The target was the phage XkdN-like protein from Clostridia, with the sequence: MAKIIDITDKLNFEQKPQIKIKDTVLTVNDEAVALLEILPKLNGNVTPETISDMCNILFDESEMQKLKKLKLNFEDFTTLVQSAVELVAGGEEPGETATLATT

The starting design was a minibinder of 76 residues: SLNLFALFLESKRGFRIFVRFKFKAQLGLDDEEAERLAKEAIEVIKEEAGDSPAARGVIEYLEEYIREKREERRRN

Predicted structure:
């Protein structure tokens, strides 16, 4: 007999992360499969080809159309891809700048 | 070969700094920043992942990068 467990209440289904560039907002694909495809590319040499491959994993077709309109140079394009990979890894450490009373 | 999946699970912050390091180091965009990031990643990974096999592997990789850059500067 197949075992069935319901884990819906254990999952968060949080909103996908986004990157803002001027007036443009890019939604980043943070699915687990995306991260698993990116990891081997980070383990190997990071080249223009692997950056392009990661970009295609991180942004779907509609986001790619927005990105192309920005006409980023290579340096800025790599910065965007780097930022998107970091974001998929759980984003930046929350800047808990508030020293609100814990004592 | 590094076990980056294990590092991600053990220290997300360490993993994110490692990513930034890889882009700076391997694209040659900023060697000085890459060395700074390598040192920062080592400290965060030690703090968050301790002495796990994945942490040791990544730390050794980063330490070798730092060593090679120090030797390169001394020769130049």
């Amino acid at each position: 007999m197949a075992k069935i467990i319901d884990i819906t209440d254990k999952l968060n289904f949080e909103q996908k992360p986004q990157i803002k560039i001027k007036d443009t907002v890019l939604t980043v694909n943070d699915e687990a499969v995306a991260l698993l495809e990116i990891l081997p590319k980070l383990n190997g040499n990071v080249t223009p080809e692997t950056i392009s491959d990661m970009c295609n994993i991180l942004f779907d077709e509609s986001e790619m159309q927005k990105l192309k309109k920005l006409k980023l140079n290579f340096e800025d394009f790599t910065t965007l891809v780097q930022s998107a990979v970091e974001l998929v890894a759980g984003g930046e450490e929350p800047g808990e700048t508030a020293t609100l009373a814990t004592t | 070969s590094l076990n980056l999946f294990a590092l991600f699970l053990e220290s997300k912050r360490g993993f994110r700094i490692f990513v930034r390091f890889k882009f700076k180091a391997q694209l040659g965009l900023d060697d000085e920043e890459a060395e700074r990031l390598a040192k920062e990643a080592i400290e965060v990974i030690k703090e968050e992942a301790g002495d796990s096999p994945a942490a040791r592997g990544v730390i050794e990789y980063l330490e070798e990068y730092i060593r090679e850059k120090r030797e390169e500067r001394r020769r130049n």

The site on the target was largely hydrophobic. It comprised a helical stretch from Leu35 to Asn43, a loop from Gly44 to Thr47, the helical residues Ile51 and Met54, and a further helical stretch from Thr78 to Ala89 that included the acidic Glu86. The binder met this surface with Leu4, Phe5 and Phe8 of its first helix and with one face of its second helix, chiefly from Phe15 to Leu27. All structures and changes in binding described here were computed, and none was measured. Each step was compared with the baseline, the best design up to that point, and its edits were carried forward only if predicted binding improved.

The first step, K12V, reduced predicted binding. Lys12, in the binder's second helix, had only grazed the target's Ala89, and valine made similarly marginal contact with Ala89 and Gly90. Elsewhere, binder Arg16 gained a salt bridge to target Glu86, while binder Phe23 lost contact with target Met54. Valine's low helix propensity may have contributed, but the local contacts offered little explanation.

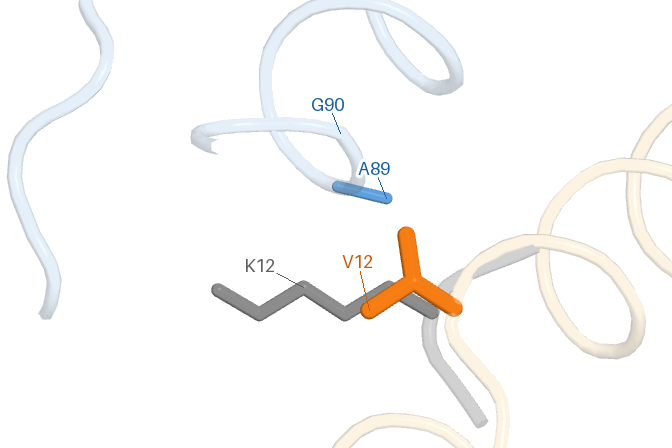
K12V beside target Ala89 and Gly90, with the old side chain in gray, the new one in orange and target residues in blue. Each close-up shows one of several predicted models, with close polar atoms joined by dashes; the text follows the consensus of the predictions, so the two can differ.

With L2F and R16Y together, predicted affinity fell sharply. The backbone hydrogen bond from binder position 2 to target Asn43 disappeared. Tyrosine at position 16 stayed against target Glu86 and bonded to the backbone of Glu93, but the binder's Phe15 and Phe23 lost their respective contacts with target Leu42 and Ile51. The new bond apparently did not offset these losses.

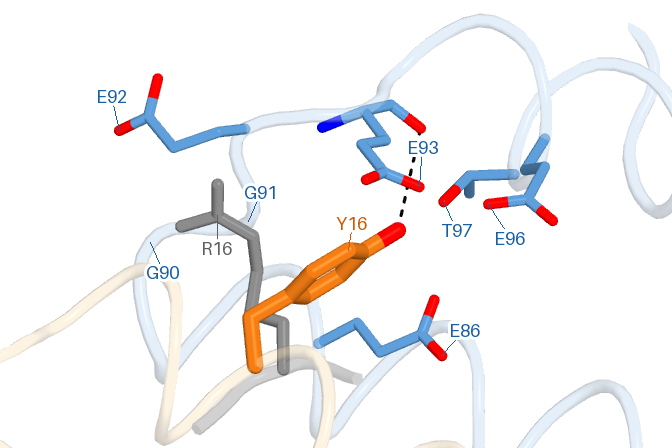
R16Y near target Glu86, Gly91 and Glu93.

The single edit L4F made the modelled interaction much weaker. Phenylalanine touched the same target residues as leucine, Leu42 and Asn43, yet binder Phe15 lost target Leu42 and binder Phe23 lost target Met54. A bulkier ring on the first helix may have disturbed the seating of the second.

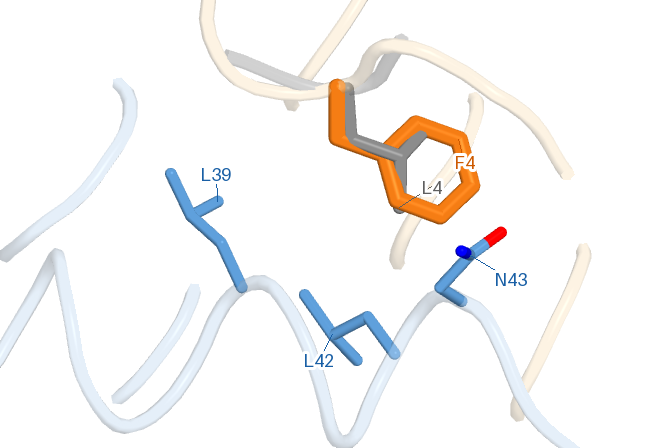
L4F with target Leu39, Leu42 and Asn43.

A design carrying F15A and F23W was predicted to bind far worse, and no reliable arrangement of the complex emerged. In the baseline, binder Phe15 covered target Leu39, Leu42 and Ala89, while binder Phe23 lay among target Ile51, Met54, Val81 and Gln82. Removing one ring could have left a cavity and enlarging the other could have caused crowding, but these effects could not be separated.

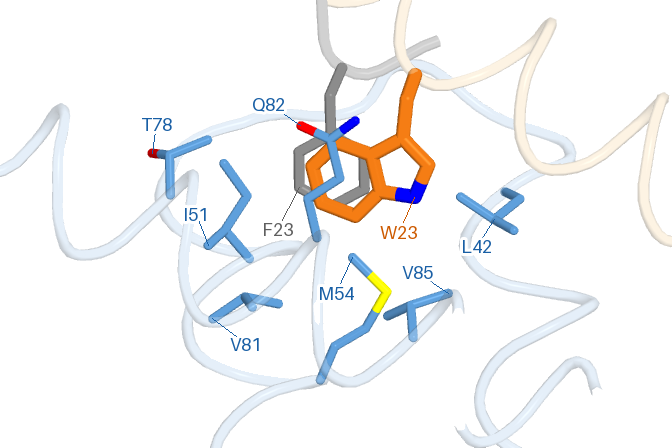
F23W among target Ile51, Met54, Val81 and Gln82.

Pairing F15Y with K22R also greatly reduced predicted binding and left the binder's placement uncertain. Tyrosine added a hydroxyl at a position with nonpolar neighbors. Arginine put a broad guanidinium group where lysine had bonded to the backbone of target Leu42 and Gly44. Both edits were chemically conservative, yet either might have been a poor fit.

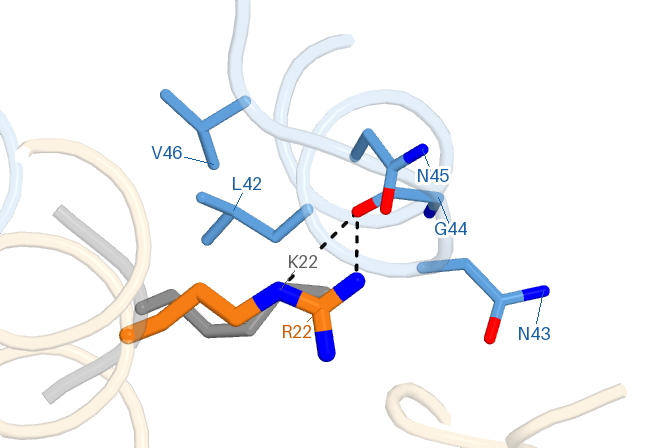
K22R beside the target segment from Leu42 to Val46.

After L2T and L4Q, predicted affinity dropped steeply, again without a dependable model of the complex. Binder Leu2 had bonded through its backbone to target Asn43, and binder Leu4 had rested on target Leu42 and Asn43. Making both positions polar plausibly removed hydrophobic cover from this end of the site.

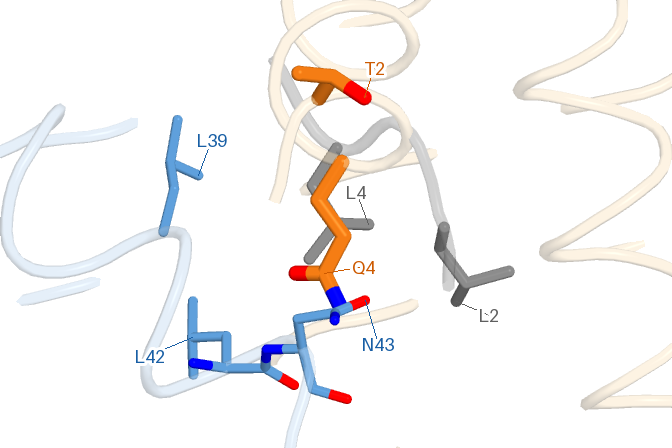
L4Q and L2T near target Leu39, Leu42 and Asn43.

The combination of L2N and L27R weakened the modelled interaction. Asparagine at binder position 2 kept no stable contact with the target. Binder Leu27 had packed against target Thr47, Ile51 and Thr78, whereas arginine only skimmed Glu75 and Thr78. Both edits thus gave up contacts, and the new charge formed no salt bridge in return.

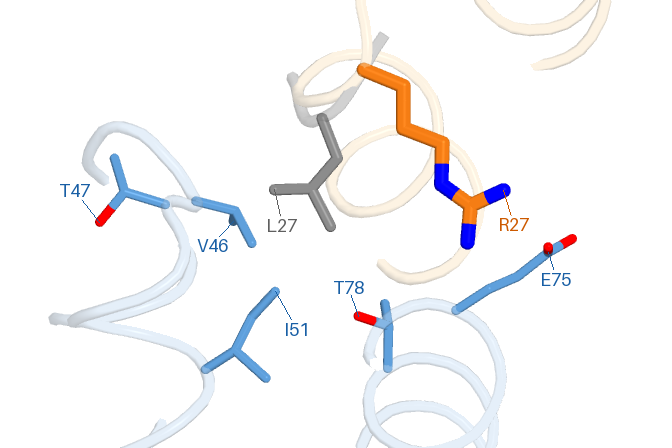
L27R with target Thr47, Ile51, Glu75 and Thr78.

R13I left predicted binding essentially unchanged and was not retained. Neither arginine nor isoleucine at this position in the second helix engaged the target consistently, which probably explains why so large a chemical change mattered so little.

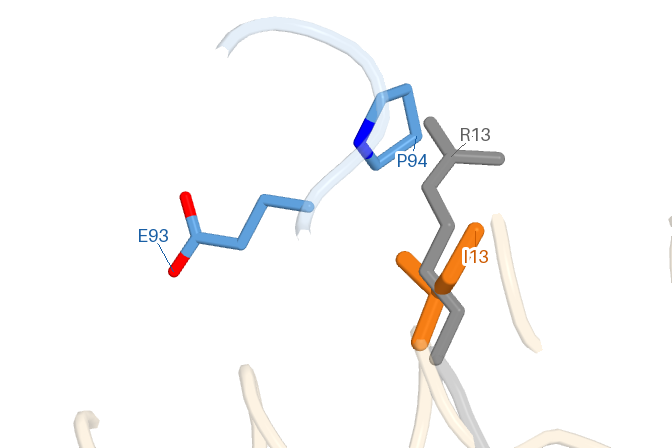
R13I shown with target Glu93 and Pro94.

The next step introduced F5L and R16I, and predicted affinity rose. Leucine at binder position 5 preserved the packing on target Leu36 and Leu39 with a smaller side chain. Isoleucine at position 16 kept contact with target Glu86 and Gly91 and added Ala89, suggesting that a compact hydrophobic residue suited the end of this target helix. Neither edit could be credited alone, and both entered the baseline.

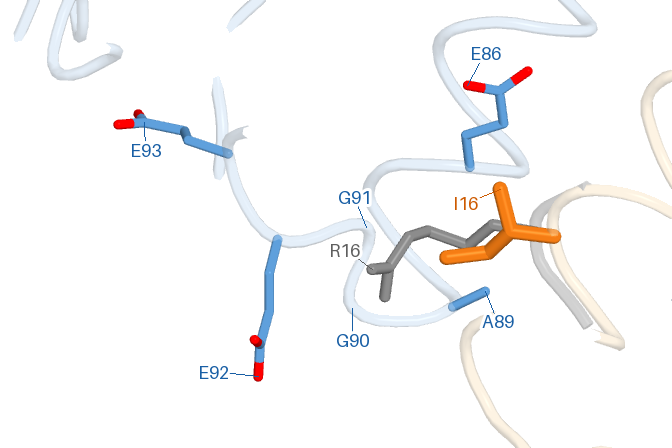
R16I beside target Glu86, Ala89 and Gly91.

On this new baseline, K12Y reduced predicted binding substantially. Tyrosine lay against target Ala89 and Gly90, as lysine now did, and added hydrogen bonds to their backbone, while binder Gln26 lost a bond to target Asn45. These contacts did not explain the size of the decline, but they showed that extra hydrogen bonds need not improve a prediction.

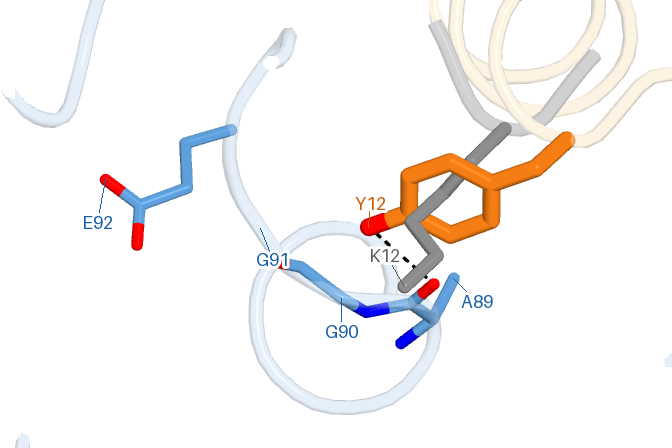
K12Y next to the target segment from Ala89 to Glu92.

With F8Y and L29R, the modelled interaction became stronger, and both edits were kept. Binder Tyr8 retained the ring's packing on target Leu35 and Ala89 and gained a hydrogen bond to the backbone of Ala89. Position 29, in a binder loop, had no persistent target contact before or after. The added bond was the more visible explanation, although an indirect contribution from the arginine could not be excluded.

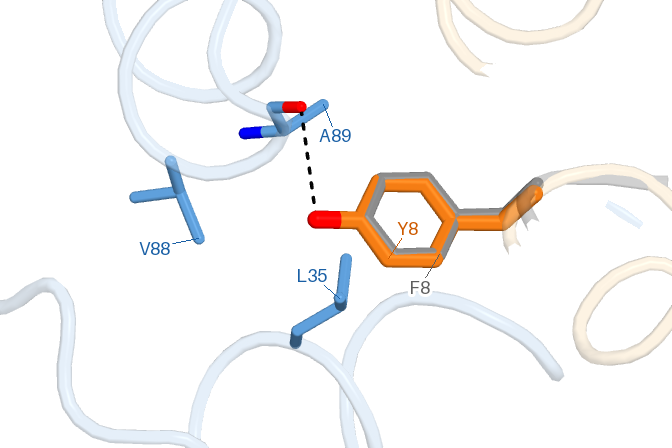
F8Y with target Leu35, Val88 and Ala89.

L2R combined with F23Y gave a design predicted to bind much worse. Arginine preserved the backbone bond to target Asn43. Tyrosine at binder position 23, however, retained only target Ile51 and Gln82, losing Met54, Thr78 and Val81. The cost of placing a hydroxyl in this mostly nonpolar pocket was a likely cause, though F23Y was not tested alone.

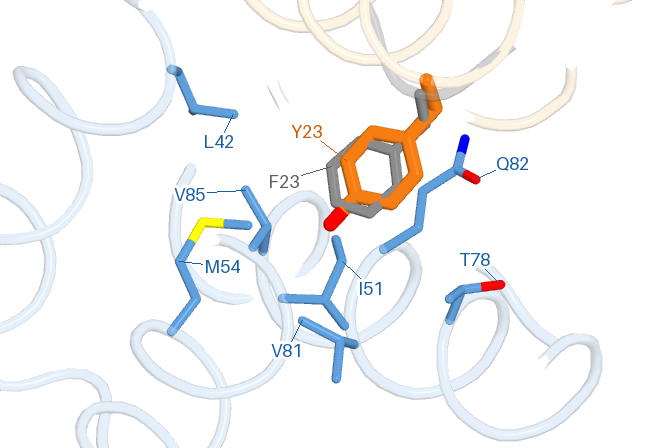
F23Y among target Ile51, Met54, Thr78, Val81 and Gln82.

After L4M and R20K, predicted affinity stayed about level, and the baseline stood. Methionine kept target Leu42 and Asn43 and also reached Leu39, while lysine maintained the salt bridge to target Glu86. Other contacts shifted in both directions. A flexible hydrophobic chain at binder position 4 and a conserved positive charge at position 20 appeared to be acceptable substitutes.

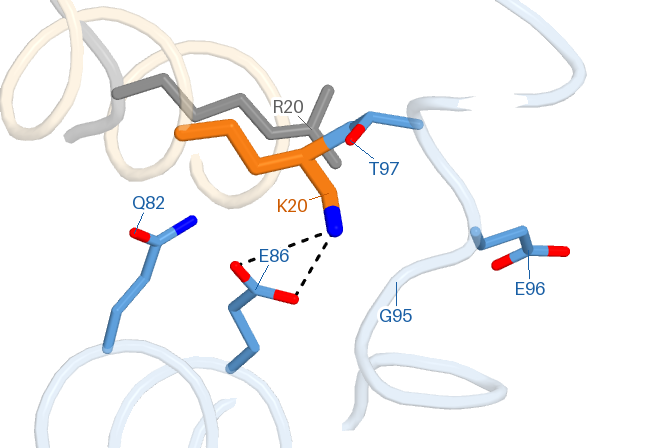
R20K near target Gln82 and Glu86.

K12L and K22I together made the modelled interaction far weaker. Leucine at binder position 12 only brushed target Ala89 and Gly90. Isoleucine at position 22 still touched target Val46, but had no amino group to bond to the backbone of Leu42 and Gly44. Binder Phe15 and Phe23 also lost some packing, so the disturbance seemed to spread into the hydrophobic center.

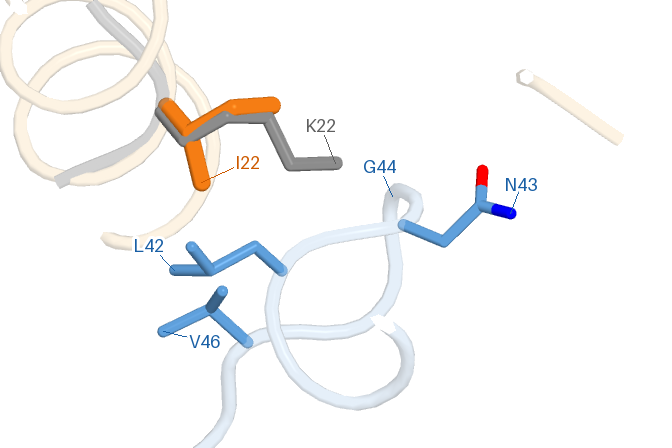
K22I with target Leu42, Gly44 and Val46.

Q26D improved predicted binding and joined the baseline. Aspartate, late in the binder's second helix, kept both the packing on target Val46 and the hydrogen bond to its backbone, and added packing on Asn45. The shorter side chain may have fitted this target loop more closely, with its carboxylate serving as a better acceptor for a backbone amide.

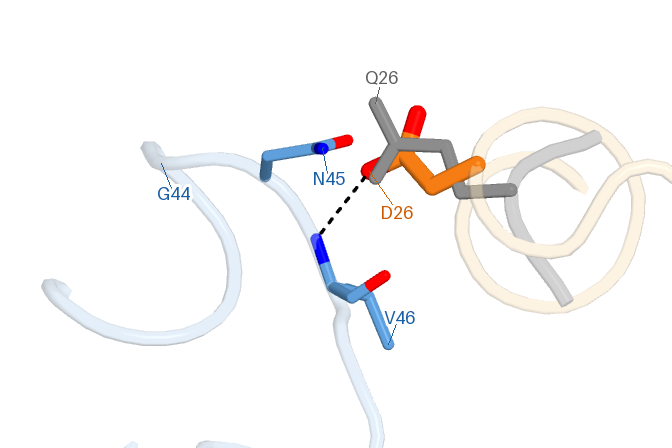
Q26D beside target Gly44, Asn45 and Val46.

With K22L alone, predicted affinity fell. Leucine packed against target Leu42 and Val46 but gave up lysine's hydrogen bonds to the backbone of Leu42 and Gly44. Binder Tyr61 picked up a bond to target Gly44, and binder Phe23 lost target Met54. This isolated edit suggested that lysine's amino group supplied something that nonpolar packing could not replace.

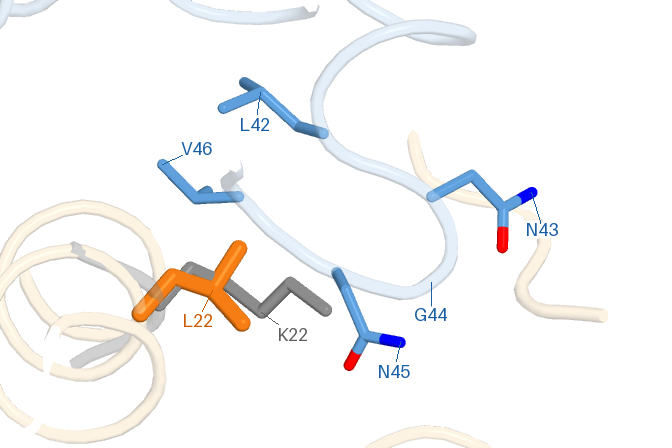
K22L alongside target residues Leu42 through Val46.

The pair I16R and K22F brought a large reduction in predicted binding. The restored arginine made only slight contact with target Glu86 and lacked isoleucine's packing on Ala89. Phenylalanine at binder position 22 touched target Leu42 and Val46 without lysine's hydrogen bonds, and binder Asp26 lost its own bond to Val46. The polar attachment to the target loop was therefore eroded, although each edit's share remained unknown.

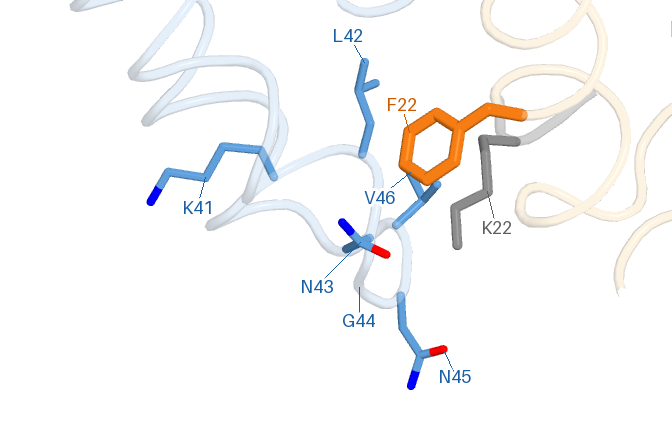
K22F with the target segment from Lys41 to Val46.

A design with Y8L and R20F was predicted to bind worse. Leucine still covered target Leu35 and Ala89 but lacked tyrosine's bond to the backbone. Phenylalanine at binder position 20 rested on target Gln82, and the salt bridge to target Glu86 was gone. Each edit removed a polar interaction, and added packing elsewhere apparently failed to compensate.

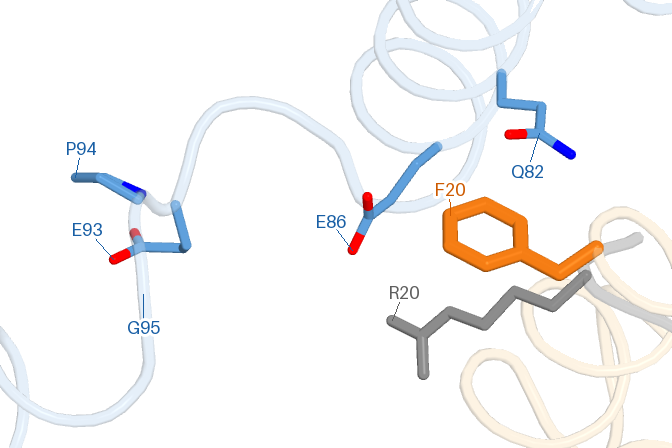
R20F near target Gln82 and Glu86.

Under I16F, the modelled interaction weakened greatly. The ring stayed on target Glu86 but lost Ala89, extending instead toward Gly91 and Glu92. It may have been too large to sit against the helix end as isoleucine did, a reading consistent with the paired steps that introduced tyrosine or arginine here.

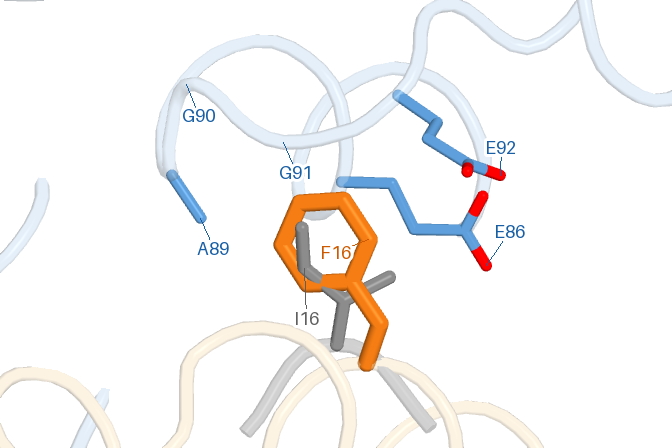
I16F with target Glu86, Ala89, Gly91 and Glu92.

The best design overall carried F5L, F8Y, R16I, Q26D and L29R. It was predicted to bind far better than the starting design, and its interface was modelled with confidence. Its sequence was: SLNLLALYLESKRGFIIFVRFKFKADLGRDDEEAERLAKEAIEVIKEEAGDSPAARGVIEYLEEYIREKREERRRN

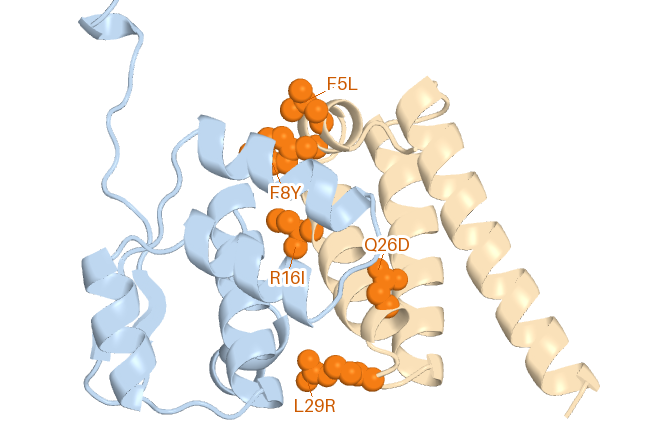
The final complex, with the target in pale blue, the binder in pale orange and the side chains that differ from the start as orange spheres.

Taken together, the predictions favored a binder with a closely fitted hydrophobic center: Phe15 over target Leu39, Leu42 and Ala89, Val19 on target Val85, and Phe23 against target Ile51 and Met54. Leucines at binder positions 4, 5 and 27 and a compact isoleucine at 16 extended this surface. Around it, the favored polar groups were binder Tyr8, Lys22 and Asp26, each bonded to the target backbone, and a positive charge at position 20 facing target Glu86. Lysine was also preferred at binder position 12, despite its modest contacts. Single edits argued against phenylalanine at 4 or 16, valine or tyrosine at 12, and leucine at 22. Paired edits, less conclusively, argued against resizing or hydroxylating the central phenylalanines, placing polar residues at 4 or 27, and trading the surrounding hydrogen bonds and salt bridge for hydrophobic contact alone.